Side-chain swaps in a nanobody against a Tremellomycetes SET domain-containing protein

The target, a SET domain-containing protein from Tremellomycetes: MWGRRRLCRDGDVRRNDATPPPSWPPGVAYLVRPRLERAFPKELVPLLTTNAVPFNPRPSTHPSSVGIKIVSDPSHPAHGQRSLVALKRISRNTLVLPYLGVLHATLTAAVDDPATTPNPLALKYMGGPDPHADSDYDLSLLRLSASDIRNPFPGTHVSIGVDAAQAGNAARFVNDYRGVSGAGANAEFRLGRGEGGEMRMEVWSRRDINKGEELLVSYGKGWWGARTGNSS

The starting binder, a nanobody: EVQLVESGGGLVQPGGSLRLSCAASGGTFKDDVTGWFRQAPGKEREFVAAITWSTGSTAYADSVKGRFTISADNSKNTAYLQMNSLKPEDTAVYYCAKLRSRLNVDWGQGTLVTVSS

Modelled complex:
Amino acid sequence: MWGRRRLCRDGDVRRNDATPPPSWPPGVAYLVRPRLERAFPKELVPLLTTNAVPFNPRPSTHPSSVGIKIVSDPSHPAHGQRSLVALKRISRNTLVLPYLGVLHATLTAAVDDPATTPNPLALKYMGGPDPHADSDYDLSLLRLSASDIRNPFPGTHVSIGVDAAQAGNAARFVNDYRGVSGAGANAEFRLGRGEGGEMRMEVWSRRDINKGEELLVSYGKGWWGARTGNSS
Amino acid sequence: EVQLVESGGGLVQPGGSLRLSCAASGGTFKDDVTGWFRQAPGKEREFVAAITWSTGSTAYADSVKGRFTISADNSKNTAYLQMNSLKPEDTAVYYCAKLRSRLNVDWGQGTLVTVSS
């Protein structure tokens, strides 16, 4: 394996990842890593990593297989907005790119659970406005019940999300299939893990996606619960 | 509905002390977390201290540890914040806060603390 890493190692991949895709919108930060919200509870950070399961290699945040296109079809529900399209054929069951955004947490008091004694520190992370409550770009990563042994805030329910409304990568432009394709979704979100065990939302192909096809998911929250097991 | 009423604010010299009170009505402090936040002019609201009534367990912001003490009196439905060794940077409106369900914290009206010579 002499020399190959020194010549071709990270040059093209890193330059690609470090540069936002063409047609990137002004006013949205391009990320190559998840960003922790300033108020993200430090006690929850250990939950974002685990050694318990196999990990996937870190995918490119700006892979050459996809690109951003402004939707010109007036019948498309996202007309005039951005979409994510395949620039190459993508085989089914392929990890296409991560879904990057701002990691945030919401703590909710579990007033009806007399078996848990609240950690008083929970109050520090409550009571502010929730800028993520109405975001169309916020995906659930983890939910812990008030009594979960992993929960550092007993007496509160914990929800961790990744919100790409103000910062993210090209995955934020994946549209819902409804009103676009009668064939249904050709991609899906899956909860995965990176090299260090870091929890991550990922965009995967569900079937072969031809060059020029739009990547389309189902944003139905029900399939999230069934596939992740977090909301059982 | 729980209503929270703060009192005990005022003007004090640096190094002085004040005791803030937060009286609750329409509920109890039992089994709940009650605490204090403060907001100085032009700054974001910041956490000061909290107490879990059932255990007496407490949490403090680093900026107030060793100077402020939170306590609770269940017989009076009242939480207290004893503030000692006050500094000009402690000048703020102090809000009592109580955990609630549904992503909400109940807030009092606030009481002004001014630390100046």

The site centres on a short target helix, P120 to Y125, flanked by loops carrying P118, M126 and G127, with a nearby strand running from T106 to A109. Binder residues V33, F37, F47, A50, L99 and V105 surround target L123, while CDR2 covers P120 and CDR3 reaches the strand. Numbering is sequential along each chain and follows no antibody scheme. All structures and outcomes here are computed, not measured.

The variant V33A+T55V is predicted to bind far more loosely than the starting design, our first incumbent. Binder V33 rests against target P118, P120 and L123, and T55 against T117, but the variant cannot be placed reliably. Alanine may leave that nonpolar patch poorly covered, though either swap could be responsible.

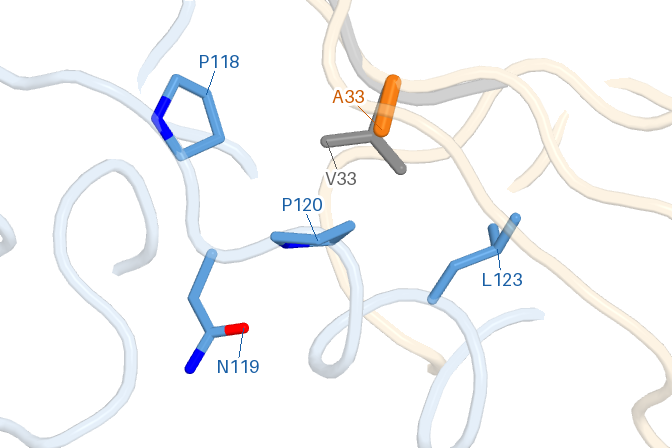
V33A laid onto the incumbent's pose, with the old side chain gray, the new one orange, and target P118, P120 and L123 blue. The close-ups each come from a single predicted structure, whose polar contacts are dashed; only those that persist from model to model count as bonds in the text.

With V33Y+L103Y+V105L, the nanobody is expected to be a better binder, and it becomes the incumbent. Y33 and L105 meet the same target residues as the valines did, presumably filling the space around L123 more fully. Y103 stays on target T108 and adds a main-chain hydrogen bond with G127. The pose shifts: binder R102 gains a hydrogen bond to the A109 backbone, T52 loses its bond to P118, and T55 leaves T117. No single swap can take the credit.

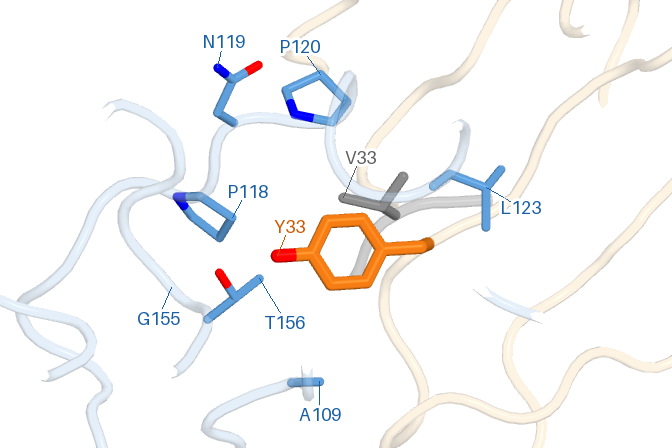
V33Y beside target P118, P120 and L123.

The Y33F+I51L form is predicted to perform worse than the incumbent. F33 keeps the tyrosine's partners and adds target N119, A122 and T156, while position 51 only grazes P120 either way. Elsewhere, binder E44 loses a salt bridge with target R38, and R102 loses its new bond to A109. Those polar losses may outweigh the wider packing.

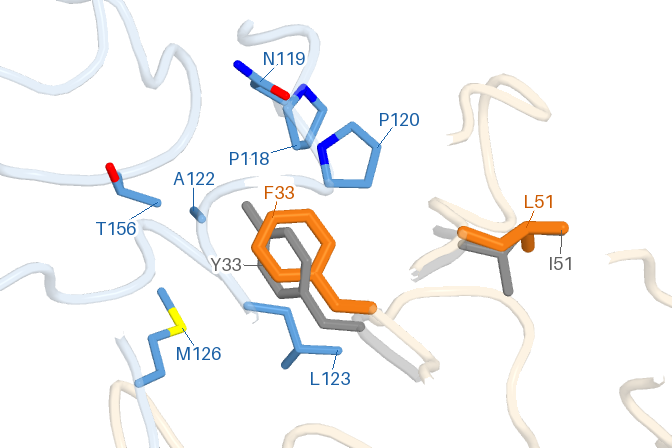
Y33F+I51L with target P118, P120, A122, L123 and T156.

Y33L+T34M+L105N is computed to give a far looser complex, and no dependable pose emerges. Binder L105 lies against target L123, M126 and G127, a largely nonpolar surface where an asparagine amide would be costly to bury. That is a plausible cause, but the ring at 33 goes too, and T34, which only brushes L123, grows.

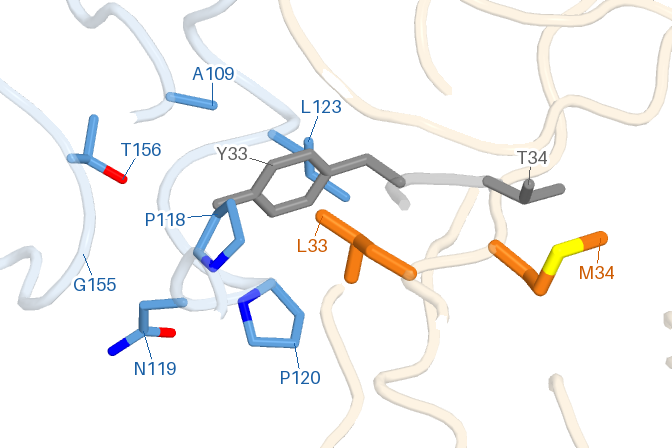
Y33L+T34M near target P118, P120 and L123.

T52A+A59L+R102T is expected to make a much poorer binder, with no clear placement. In the incumbent, T52 and A59 both touch target P120, and R102 hydrogen-bonds to the A109 backbone through both main chain and side chain. Alanine may cover too little, leucine may crowd the helix, and threonine lacks arginine's reach; their effects cannot be separated.

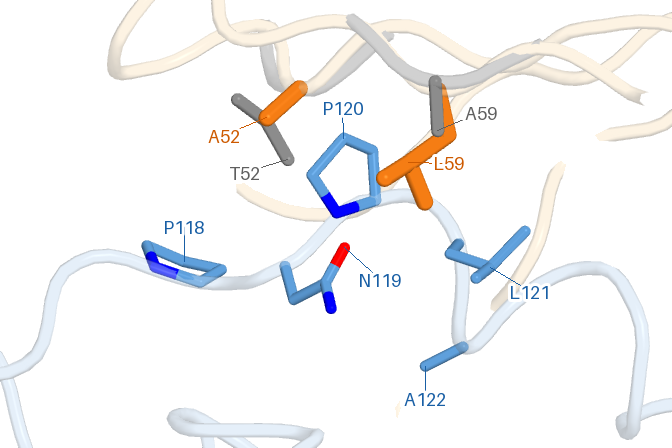
T52A+A59L laid onto the incumbent's pose, by target P118, P120 and L121.

The D31S+Y33L+T34M variant performs worse than the incumbent in the prediction. L33 keeps target P120 and L123 but trades P118 for M126, while S31 and M34 hardly reach the target. Binder F47 leaves L121, and T52 leaves P120 while regaining its bond to P118, suggesting a weaker modelled hold on the helix. The drop is milder than when Y33L+T34M comes with L105N, which casts suspicion on the asparagine, although D31S also differs.

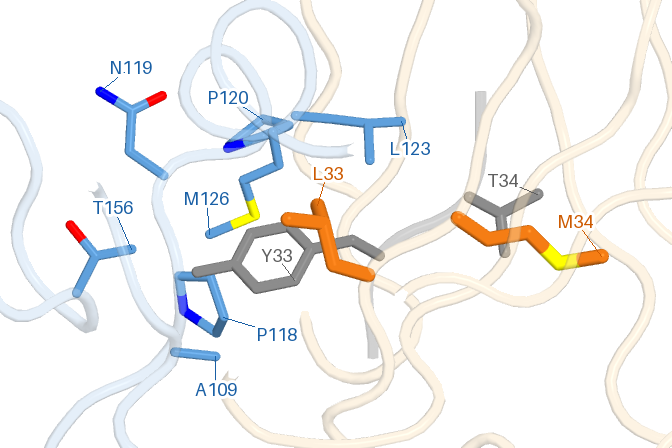
Y33L+T34M with target P120, L123 and M126.

I51L+L105V is predicted to be far looser than the incumbent, and its pose is uncertain. Binder position 51 is marginal to the interface, so the shorter reach of valine toward target L123 and M126 is the readier explanation. Valine does serve in the starting design, however, so any penalty may depend on the shifted pose or on I51L.

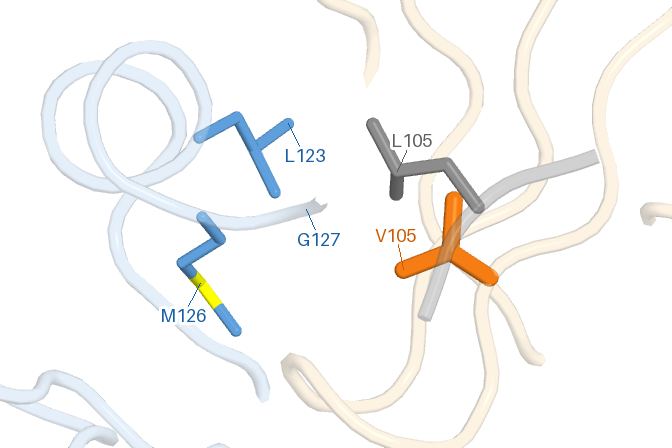
L105V beside target L123, M126 and G127.

With Y33F+A50L, the predicted result is a much poorer binder. The small binder A50 sits directly against target P120 and L123, where leucine may not fit. F33 still docks when paired with I51L, whereas this variant finds no convincing pose, which points toward crowding at 50.

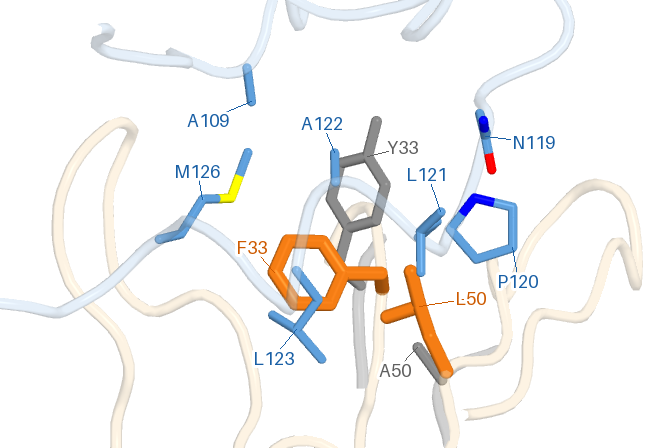
Y33F+A50L laid onto the incumbent's pose, by target P120, L121 and L123.

The L99M+R102W form is expected to perform far worse, and its binding mode is unresolved. Binder L99 contacts target M126, and R102 holds the strand at A109. Methionine is more flexible than leucine, and a bulky indole could disturb the backbone pairing. R102T and R102W both accompany large drops, but neither comes alone.

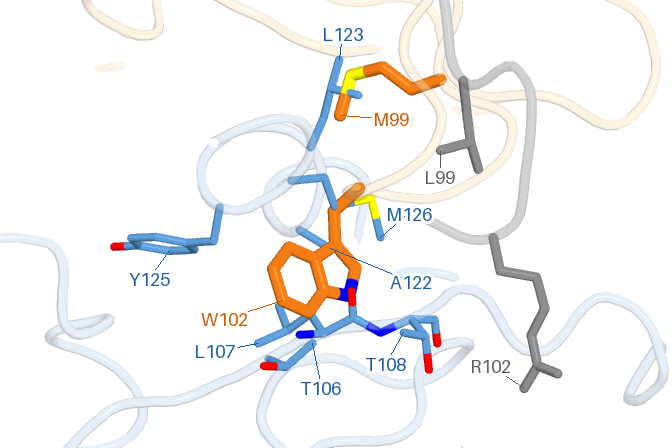
L99M+R102W laid onto the incumbent's pose, near target T108, L123 and M126.

T52I+S101G is predicted to bind more tightly, and both swaps are carried forward in the new incumbent. I52 meets target P118 and P120 just as threonine does, but a larger, wholly hydrocarbon side chain should suit proline rings better. Position 101 has no steady target contact before or after, though glycine might let CDR3 settle more easily. The contacts do not tell us which swap matters.

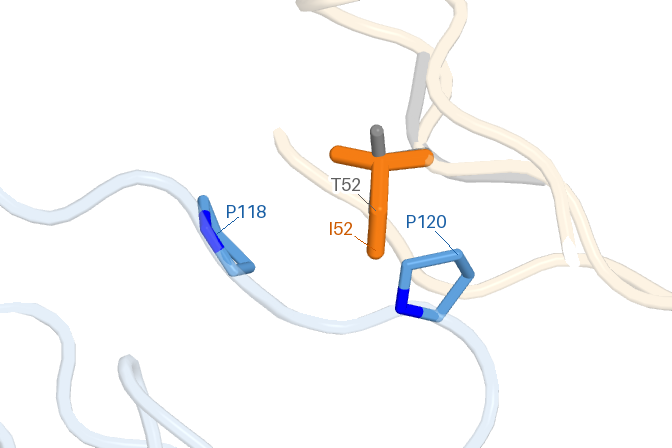
T52I against target P118 and P120.

Y103L+L105Y is expected to leave a much poorer binder, without a trustworthy pose. In the current incumbent, Y103 spans target T106, T108 and M126 to G128, hydrogen-bonding to the backbone of G127 and G128. Leucine lacks that reach and the hydroxyl, while tyrosine at 105 may be too large beside L123.

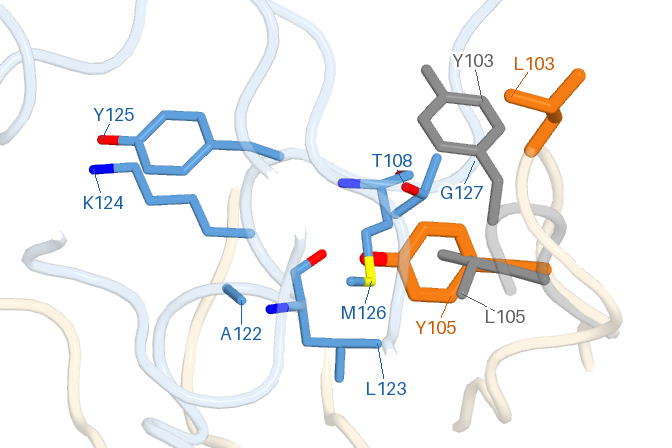
Y103L+L105Y laid onto the incumbent's pose, by target T108, L123, M126 and G127.

The Y33V+I52T+L105A variant is modelled to perform far worse and cannot be positioned with confidence. Binder positions 33 and 52 revert to their starting residues, and 105 shrinks to a methyl group. Together, these swaps presumably thin the packing all along the site, from target P118 to G127.

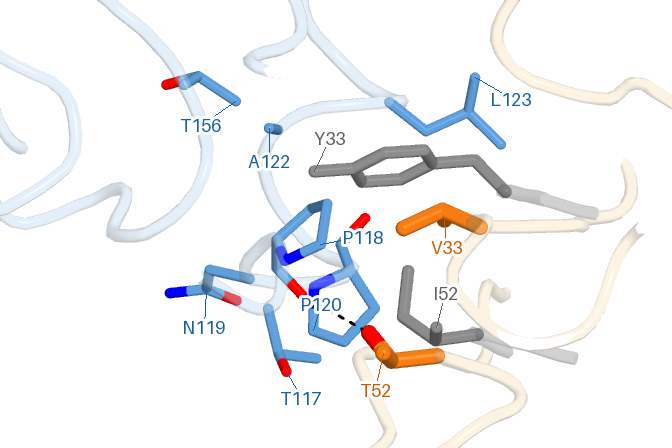
Y33V+I52T with target P118, P120, A122 and L123.

I52R+A59T+L105V is computed to be far looser, again with no settled pose. Arginine brings charge to the target prolines, threonine adds a polar branch where A59 meets P120 and L121, and valine shortens the side chain facing M126. Any of these could contribute.

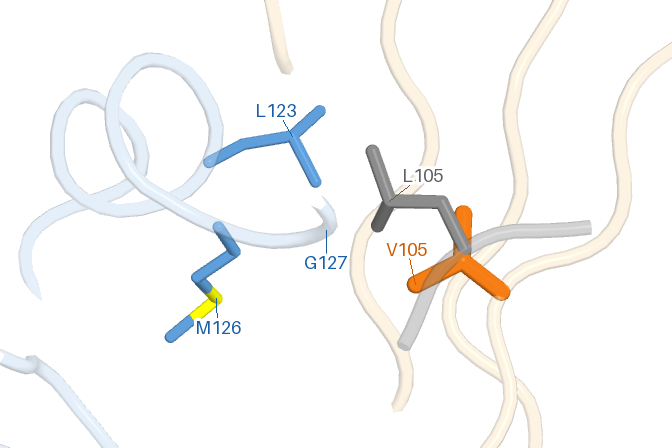
L105V laid onto the incumbent's pose, beside target L123, M126 and G127.

With Y33L+Y103F, the nanobody is predicted to be a much poorer binder. L33 keeps target P120 and L123 but loses A122. F103 retains only T108, losing even the main-chain bond to G127, and a new contact between binder F47 and target L123 does not compensate. The tyrosine hydroxyl may secure CDR3 through the G128 backbone, although every variant containing L33 is predicted to fare badly too.

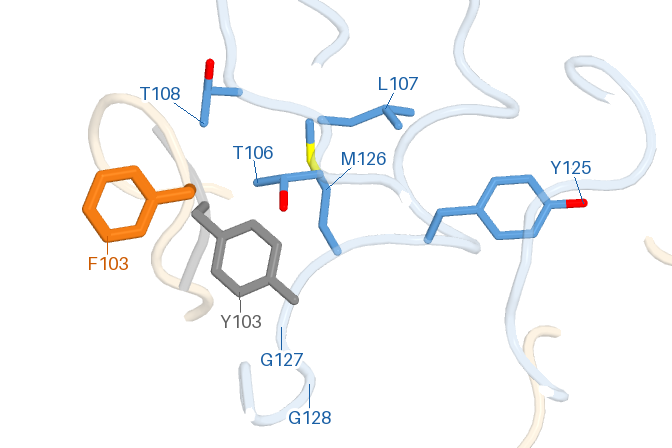
Y103F among target T106, T108, M126, G127 and G128.

The best design overall carries V33Y+T52I+S101G+L103Y+V105L. It is predicted to bind far better than the start, with a confidently modelled interface.

Its sequence: EVQLVESGGGLVQPGGSLRLSCAASGGTFKDDYTGWFRQAPGKEREFVAAIIWSTGSTAYADSVKGRFTISADNSKNTAYLQMNSLKPEDTAVYYCAKLRGRYNLDWGQGTLVTVSS

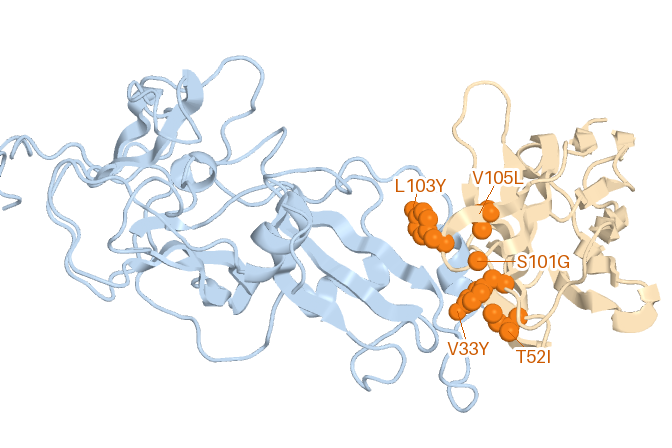
The final complex, with the target pale blue, the binder pale orange, and side chains that differ from the start as orange spheres.

The predictions favor close nonpolar packing around target P118, P120, L123 and M126. On the binder, that means tyrosine at 33, isoleucine at 52, leucines at 99 and 105, and small alanines at 50 and 59, with framework F37 and F47 against the helix. At the edges they favor polar anchors: Y103 on the backbone of target G127 and G128, R102 paired with the A109 backbone, and E44 opposite R38. They disfavor replacing either tyrosine or R102, enlarging 50 or 59, putting charge at 52, and making 105 smaller, polar or aromatic. Since every variant combines swaps, each single-position preference remains an inference.